# Designing a minibinder for a Lysobacter amidase immunity protein

The target is a type VI secretion system amidase immunity protein from Lysobacter.

Target sequence: MIRLALLMAALGMATDADATTTEARLTLKKWGLAHCVATHVEGHREPGGAAMAGYFQTGSHQSEEAYRNVRSFFDAWVVERPSVPKLPGTDLSLMTCINAYESPEYEQVVREQDRFL

Starting binder: NLRRIYRRLKRIKRFIKYIGESGDEDFYDFLKATIKFLIKEAEELYEELEEDDDDDDDDDADFAAELKSAIKELQTEAKELLKRLQ

Predicted starting complex, target first:
């Protein structure tokens, strides 16, 4: 009983602090994916733009610089590291966006924006 | 608290400036939706200032009046920018 209560209290405090920063990072991270979809996946400007607006409205970053840095990451990734299809005529732009989103490089970019919280 | 309202207003100003400086027409739907949200947030801040406008502190009243004026100017600028994106 006492050991479980102490563990739950410790997790509660750490979870609250980490959860706030984790939530802010995740919201910005999703904004970046929405940007990639809106910009680089043909025919998805409207739904991607709507997602960008939603993740901006719930975001916690205080400077436009955070969003500019995230946007720049995806714009560079699409040019430098596109997914290359084996079959001619196949469009893998969504896969390119998802690969960028899942990359450790993107994770680092998102963490660097904590200075704007 | 006036400091919290000031911080929220500063965020709105930064994003309006960012949108106005963007030459990227590919994001018109996002920009329009974001400006509408920022205008609504500014109205909420203005209403908060109106509700806090009943104290006797002259320094706070002067600062609050300054913030109200800044919010109105920003909303005008944002609405003009929204029309340009139509």
């Amino acid at each position: 009983m006492i050991r479980l209560a102490l563990l739950m209290a410790a997790l509660g405090m750490a979870t609250d602090a980490d959860a706030t920063t984790t939530e802010a990072r995740l919201t910005l991270k999703k904004w970046g994916l929405a940007h990639c979809v809106a910009t680089h996946v043909e025919g998805h400007r409207e739904p991607g733009g709507a997602a960008m607006a939603g993740y901006f409205q719930t975001g916690s970053h205080q400077s436009e610089e955070a969003y500019r840095n995230v946007r720049s990451f995806f714009d560079a990734w699409v040019v430098e590291r596109p997914s290359v299809p084996k079959l001619p005529g196949t469009d893998l732009s969504l896969m390119t966006c998802i690969n960028a989103y899942e990359s450790p490089e993107y994770e680092q970019v998102v963490r660097e924006q904590d200075r704007f919280l | 608290n006036l400091r919290r309202i000031y911080r929220r207003l500063k965020r709105i100003k930064r994003f309006i400036k960012y949108i106005g400086e963007s030459g990227d027409e590919d994001f018109y739907d996002f920009l329009k939706a974001t400006i509408k949200f920022l205008i609504k947030e500014a109205e909420e801040l203005y209403e908060e200032l109106e509700e806090d406008d009943d104290d006797d502190d002259d320094d706070d009243a002067d600062f609050a009046a300054e913030l109200k004026s800044a919010i109105k100017e920003l909303q005008t600028e944002a609405k003009e920018l929204l029309k340009r994106l139509q």

All structures and outcomes here come from comparing computed predictions, not from measurement.

## The binder's first and second helices

Problem: Does a binder variant with methionine in place of Arg14, lysine in place of Phe15, aspartate in place of Tyr18 and phenylalanine in place of Leu38 improve binding, or is the set a liability?

Solution: It is a predicted liability, so the starting design remains the incumbent, the best so far. Binder Phe15 lies against target Phe56, Ser63, Glu64 and Tyr67, and binder Tyr18 against Glu64. Lysine may suit that partly aromatic patch poorly, and aspartate may repel Glu64, but the variant cannot be placed reliably.

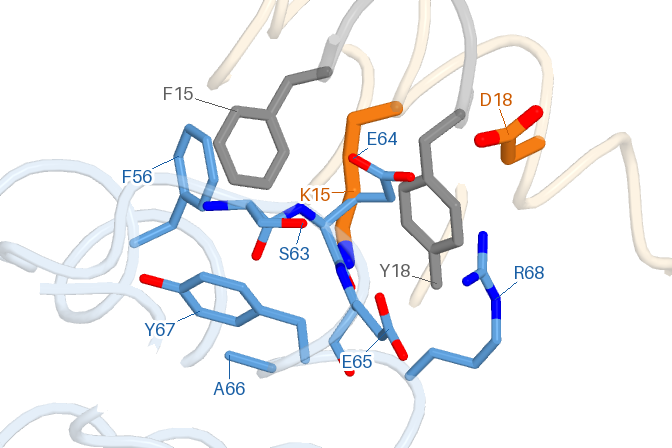
Lysine and aspartate in place of binder Phe15 and Tyr18, overlaid near target Phe56, Glu64 and Tyr67, with old side chains gray, new ones orange and target residues blue. In every panel, a dashed line is a polar contact in that particular model; a bond that most other predictions lack is treated as absent in the text.

Problem: True or false: the variant with alanine in place of Ile12 and phenylalanine in place of Asp29 binds less tightly than the incumbent.

Solution: False; it is predicted to bind more tightly, and both mutations are kept. Neither old residue touches the target steadily, nor does Ala12. Binder Phe29 now rests on target Glu46, Gly49 and Ala50, and binder Tyr18 gains a hydrogen bond to target Arg71. A ring plausibly covers the flat glycine and alanine surface better than an acid, though neither mutation is tested alone.

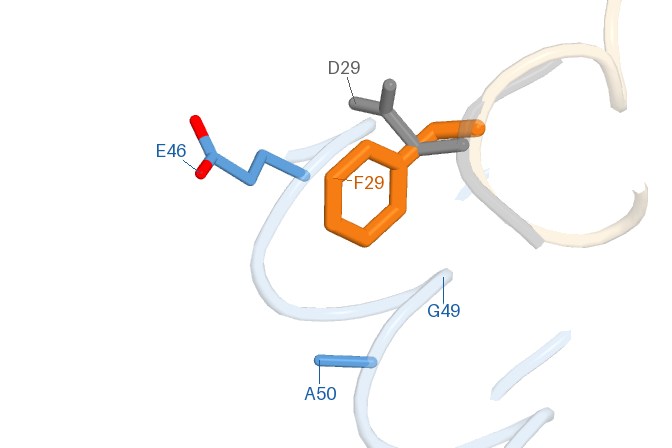
Phenylalanine in place of binder Asp29, with target Glu46, Gly49 and Ala50.

Problem: Could phenylalanine in place of Tyr18, methionine in place of Phe29, valine in place of Phe30 and tryptophan in place of Phe37 boost the binder's affinity?

Solution: No, predicted binding stays about level, and the incumbent stands. The binder shifts, its Met29 only grazing target Arg45, while its Val30 gives up target Trp31 and Gly49 but reaches Phe56. Binder Arg14 gains a hydrogen bond to target Gln62, so gains may offset losses.

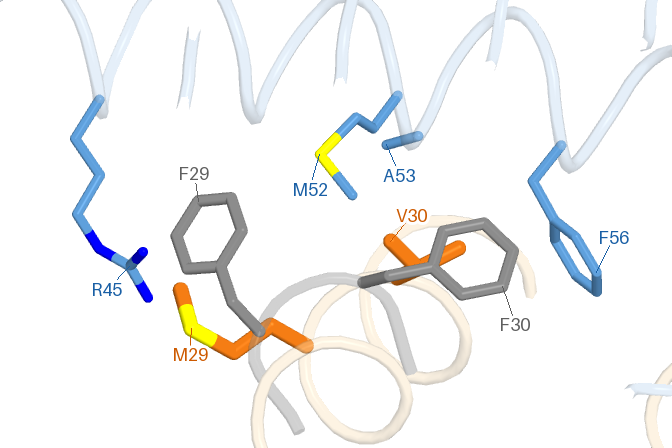
Valine and methionine in place of binder Phe30 and Phe29, overlaid near target Arg45, Met52 and Phe56.

Problem: Does lysine in place of binder Ala33 improve binding, or is it a liability?

Solution: It improves predicted binding and is carried forward. Alanine only brushes target Ala53, whereas lysine stretches across target Gly49 and forms a salt bridge with Glu46. Charge pairing is a likely contributor, but the binder also shifts, its Arg8 and Arg14 gaining hydrogen bonds to target Gln57 and Gln62.

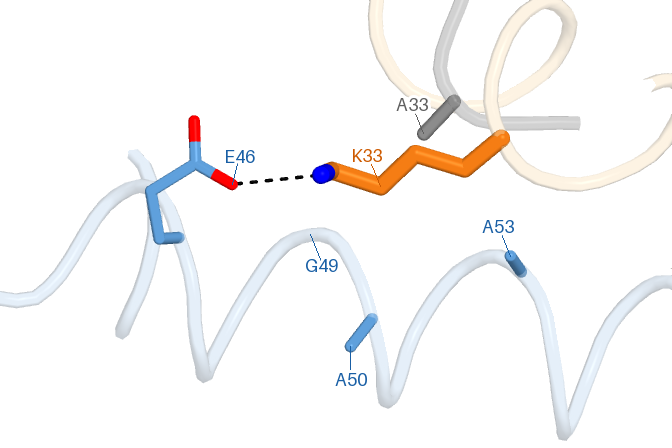
Lysine in place of binder Ala33, overlaid near target Glu46, Gly49 and Ala53.

## The binder's aromatic contacts

Problem: True or false: the variant with leucine in place of Tyr6, isoleucine in place of Phe27, aspartate in place of Phe29 and leucine in place of Ala70 binds less tightly than the incumbent.

Solution: True; predicted binding is far weaker, and the variant is dropped. Binder Phe27 normally nestles among target Trp31, Tyr67, Arg68 and Arg71, while binder Phe29 covers target Arg45 and Gly49. Losing both rings may remove too much packing, although no dependable complex emerges to show this.

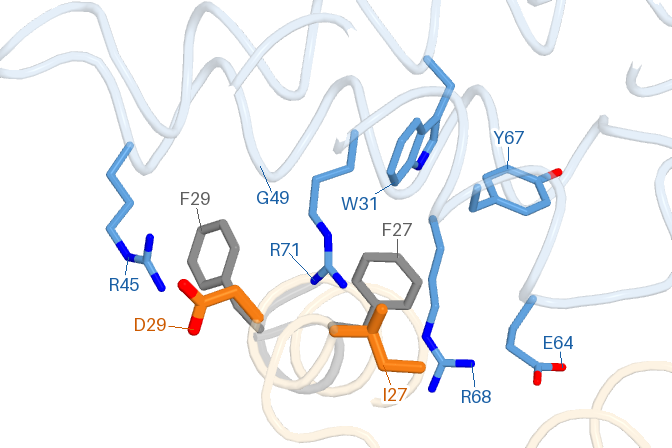
Isoleucine and aspartate in place of binder Phe27 and Phe29, overlaid near target Trp31, Arg45 and Tyr67.

Problem: Could isoleucine in place of Arg3, alanine in place of Arg7, leucine in place of Phe15 and glutamate in place of Ser69 strengthen the binder's hold?

Solution: No, modelled binding falls steeply, and none is kept. Alanine cannot preserve the salt bridge from binder Arg7 to target Asp16, and leucine replaces the ring beside target Phe56 and Tyr67. The new placement is uncertain, so no single mutation can be blamed.

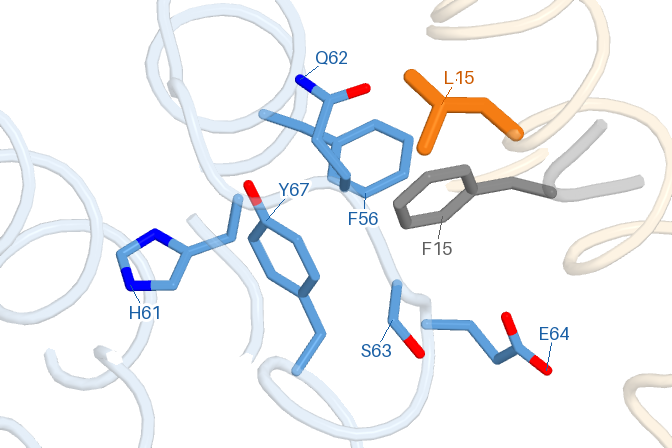
Leucine in place of binder Phe15, with target Phe56, Gln62 and Tyr67.

Problem: Do asparagine in place of Ala12, phenylalanine in place of Tyr18, histidine in place of Phe27 and tyrosine in place of Phe29 improve the binder, or are they a liability?

Solution: They are a large predicted liability, and the incumbent stays. Binder positions 12, 27 and 29 become more polar, near target Phe56, Trp31 and Gly49 respectively. Burying polar groups without partners could be costly, but the variant's contacts cannot be established.

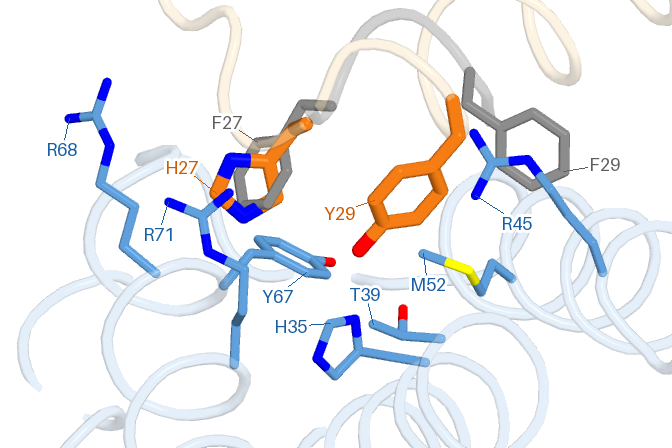
Histidine and tyrosine in place of binder Phe27 and Phe29, overlaid near target Arg45, Tyr67 and Arg71.

## Around target Phe56, Gln57 and Glu64

Problem: True or false: the variant with lysine in place of Ser22, lysine in place of Glu51 and glutamate in place of Asp53 binds less tightly than the incumbent.

Solution: False; computed binding is tighter, and all three are kept. Binder position 22 trades a hydrogen bond to target Arg68 for a salt bridge with target Glu64, despite Arg68's like charge nearby. The other two positions make no lasting contact, so the bridge is the most visible explanation, though an unproven one.

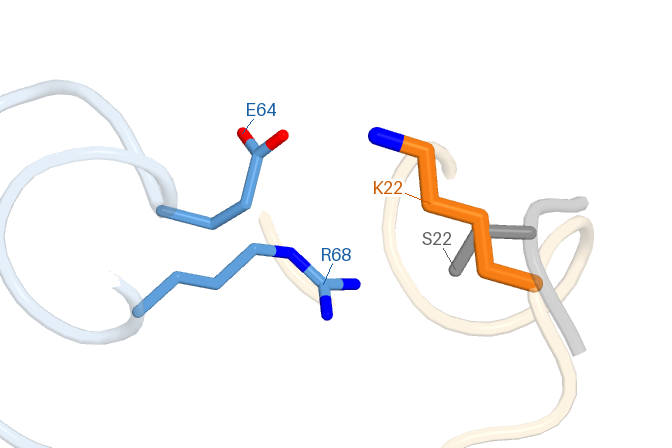
Lysine in place of binder Ser22, overlaid near target Glu64 and Arg68.

Problem: Could arginine in place of Tyr18, alanine in place of Thr34, leucine in place of Phe37 and isoleucine in place of Phe63 boost the binder's affinity?

Solution: Yes, predicted affinity rises, and this variant becomes the incumbent. Where binder Tyr18 hardly meets target Glu64, arginine lies against it and hydrogen-bonds to the backbone of target Gln62. Binder position 34 trades target Phe56 for Ala53 and Gln57, bonding to the latter through its own backbone. Binder Leu37 retains target Ala53, while binder Ile63 stays clear. The new bonds may outweigh the losses, which include binder Lys22's salt bridge.

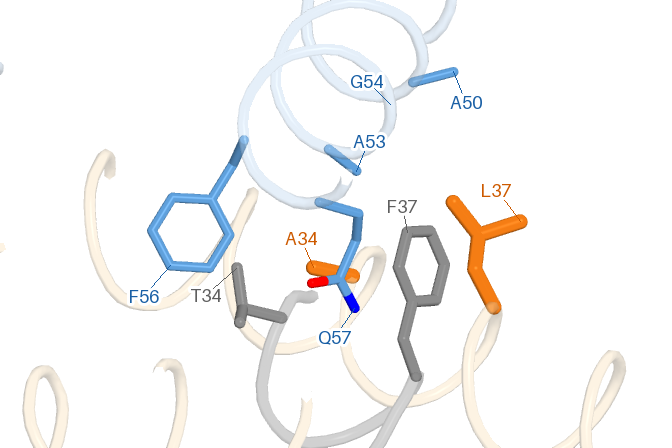
Alanine and leucine in place of binder Thr34 and Phe37, with target Ala53, Phe56 and Gln57.

Problem: Do methionine in place of Phe15, tryptophan in place of Phe27 and alanine in place of Leu38 help the binder, or hinder it?

Solution: They hinder predicted binding and are discarded. Binder position 15 loses target Gln62 and Ser63, binder position 27 exchanges target Glu64 for Trp31, and the alanine scarcely reaches target Gln57, which leucine covers. Thinner packing around these glutamines may explain the decline.

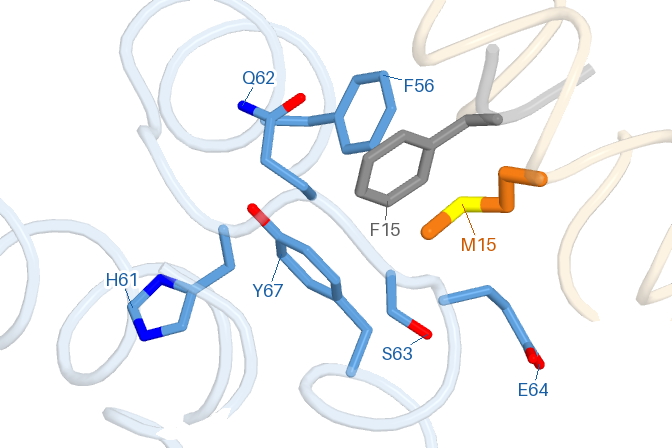
Methionine in place of binder Phe15, with target Phe56, Gln62 and Ser63.

Problem: True or false: the variant with valine in place of Arg7, leucine in place of Ala12, isoleucine in place of Lys22 and tyrosine in place of Asp24 binds less tightly than the incumbent.

Solution: True; it is expected to bind far less tightly and is set aside. The mutations remove the salt bridges from binder Arg7 to target Asp16 and from binder Asp24 to target Arg71, and leucine may crowd target Phe56. Without a trustworthy arrangement for the variant, these causes remain conjecture.

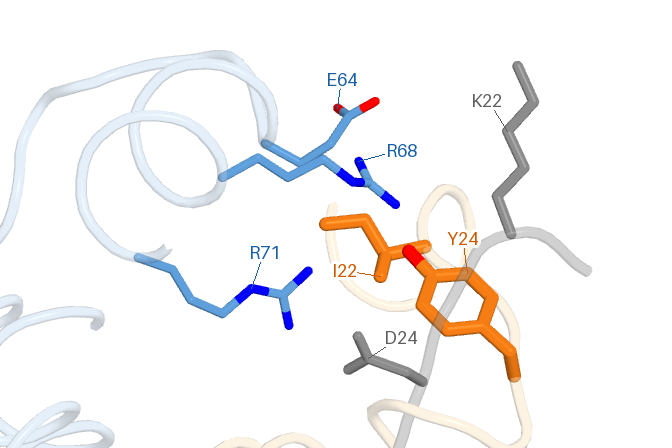
Isoleucine and tyrosine in place of binder Lys22 and Asp24, overlaid near target Glu64, Arg68 and Arg71.

## Along the binder's second helix

Problem: Could serine in place of Lys10, proline in place of Phe30, glycine in place of Glu66 and leucine in place of Ser69 raise the binder's affinity?

Solution: No, predicted affinity drops sharply, leaving the incumbent unchanged. Binder Phe30 occupies a hydrophobic patch formed by target Trp31, Met52 and Phe56. Proline removes that aromatic group and, like glycine, tends to destabilize helices. Both fold and interface may suffer, though the variant yields no convincing complex to inspect.

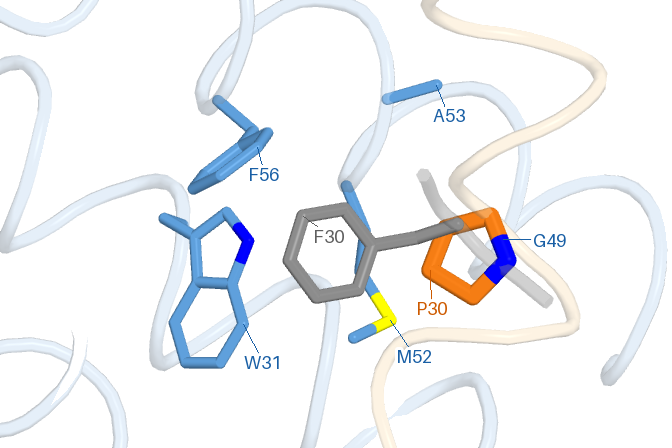
Proline in place of binder Phe30, with target Trp31, Met52 and Phe56.

Problem: Do alanine in place of Arg8, alanine in place of Lys33, phenylalanine in place of Leu38 and glutamine in place of Leu67 improve the binder, or are they a liability?

Solution: Neither; they are predicted to be neutral and are not adopted. The alanines forfeit a hydrogen bond to the backbone of target Gln57 and the salt bridge with target Glu46. Perhaps in compensation, binder Phe38 reaches target Phe56 as well as Gln57, and binder Arg11 bonds to the backbone of target Gly59.

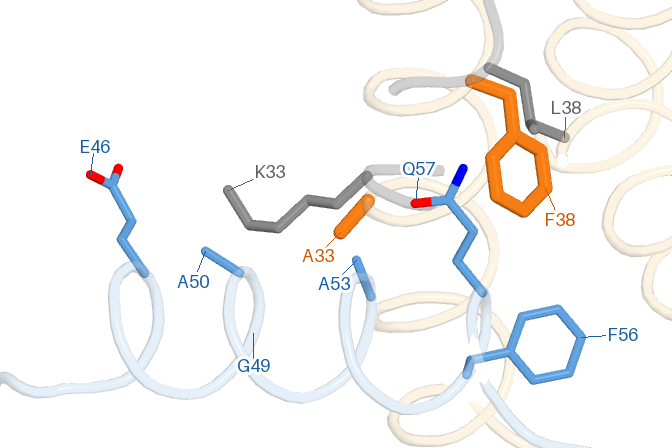
Alanine and phenylalanine in place of binder Lys33 and Leu38, with target Glu46, Phe56 and Gln57.

Problem: True or false: the variant with leucine in place of Ala34 and methionine in place of Glu66 binds less tightly than the incumbent.

Solution: True; modelled binding weakens, and neither is kept. Binder position 34 adds contact with target Phe56 but loses its backbone hydrogen bond to target Gln57, while binder position 66 loses a faint touch on target Leu7. That bond also disappears in the preceding, neutral variant, so the contacts do not fully explain the result.

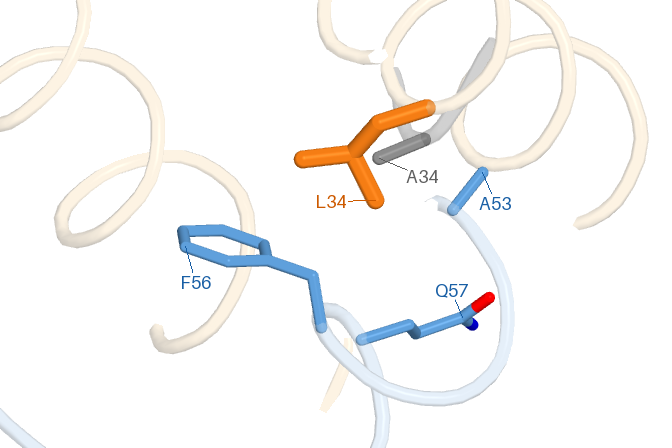
Leucine in place of binder Ala34, with target Ala53, Phe56 and Gln57.

Problem: Could aspartate in place of binder Phe27 boost affinity?

Solution: No, binding is expected to stay about level, and Phe27 remains. The ring's packing against target Glu64, Tyr67, Arg68 and Arg71 gives way to salt bridges with both arginines, while binder Asp24 loses its own bridge to Arg71. This positive patch apparently accepts either a ring or an acid.

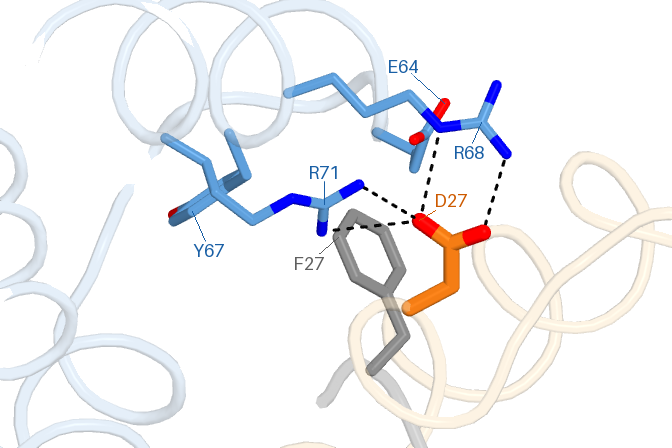
Aspartate in place of binder Phe27, with target Tyr67, Arg68 and Arg71.

## The periphery and the target's loop

Problem: Do alanine in place of Lys22, serine in place of Glu41, glutamate in place of Asp62 and lysine in place of Glu73 improve the binder, or are they a liability?

Solution: They improve predicted binding, and all are kept. Binder position 22 still only grazes target Arg68, binder positions 41 and 62 make no steady contact, and position 73 loses a salt bridge with target Arg3. Elsewhere, binder Asp26 pairs with target Arg71 and binder Phe27 regains target Trp31. The mutated residues' own contacts do not explain the gain, which may be indirect.

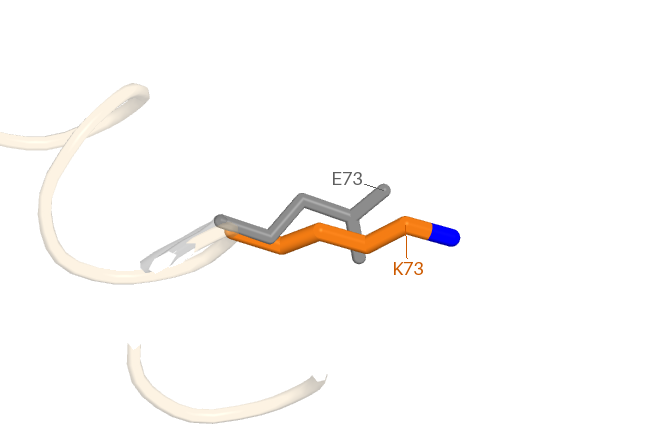
Lysine in place of binder Glu73, overlaid, with no target residue near enough to draw.

Problem: True or false: the variant with histidine in place of Lys10 and leucine in place of Phe15 binds less tightly than the incumbent.

Solution: False; it is predicted to bind more tightly, and both are retained. Binder position 10 has no steady partner either way. Leucine keeps target Phe56, Gln62 and Ser63 but releases Glu64 and Tyr67, while binder Arg11 gains contact with target Ser60 and Gln62. A smaller side chain may let the helix settle against this loop. The same leucine appears in a much poorer earlier variant, so its surroundings evidently matter.

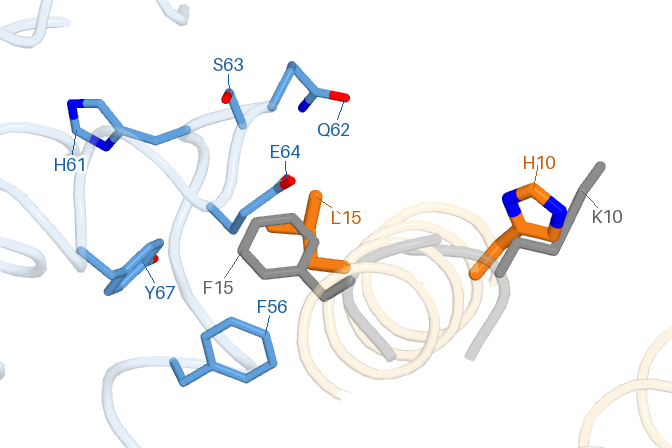
Leucine and histidine in place of binder Phe15 and Lys10, with target Phe56, Gln62 and Ser63.

Problem: Could histidine in place of Arg11 and glutamine in place of Phe27 boost the binder's affinity?

Solution: No, predicted binding is greatly reduced, and the incumbent stands. Binder Arg11 hydrogen-bonds to target Tyr67 and the backbone of target Phe56, Gly59 and His61. As the binder shifts, the shorter histidine bonds only to the backbone of target His61 and Glu64, and glutamine retains only target Arg71. Since aspartate can replace Phe27 without apparent cost, losing arginine seems the likelier cause, though glutamine lacks aspartate's charge and may contribute.

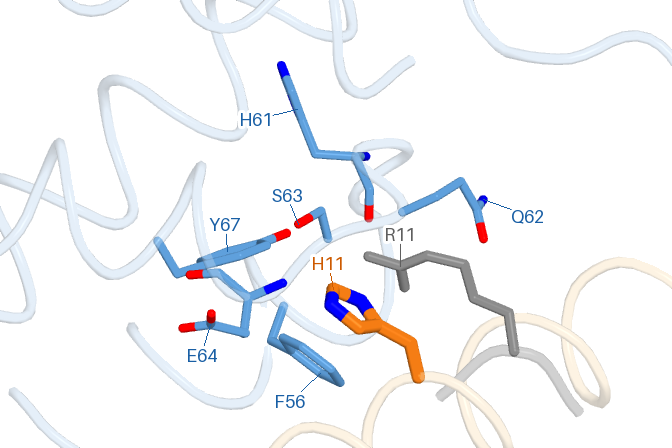
Histidine in place of binder Arg11, overlaid near target Phe56, His61 and Tyr67.

## The whole interface

The best design is the variant that introduces His10 and Leu15. It is predicted to bind far better than the starting design, and its interface is modelled with confidence.

Final binder: NLRRIYRRLHRAKRLIKRIGEAGDEDFYFFLKKAIKLLIKSAEELYEELEKDEDDDDDDDAEIAAELKSAIKKLQTEAKELLKRLQ

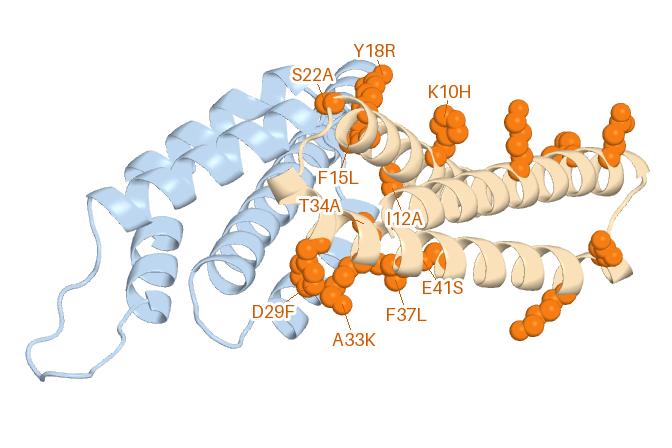
The final complex, with the target pale blue, the binder pale orange and side chains that differ from the start as orange spheres.

The predictions favor a hydrophobic center bordered by polar contacts. Binder Ala12, Leu15, Ile16 and Phe30 surround target Phe56, while binder Leu9 and Leu37 flank target Gln57. Binder Phe27 fits against target Trp31, Tyr67, Arg68 and Arg71, though aspartate does about as well. Phenylalanine at binder position 29 and alanine at 34 both accompany gains.

At the target's loop from Gly59 to Ser63, the predictions favor long hydrogen-bond donors, supplied by binder Arg11, Arg14 and Arg18. Complementary charges line the edges: binder Arg18 meets target Glu64, binder Asp24 meets target Arg68 and Arg71, and binder Lys33, helpful alone but apparently replaceable, meets target Glu46.

The predictions disfavor variants that shorten binder Arg11, put a charge at position 15, enlarge Ala34, strip several rings or salt bridges together, or put proline and glycine into helices. Each of these warnings rests on mutations made in groups, so none establishes the effect of one residue alone.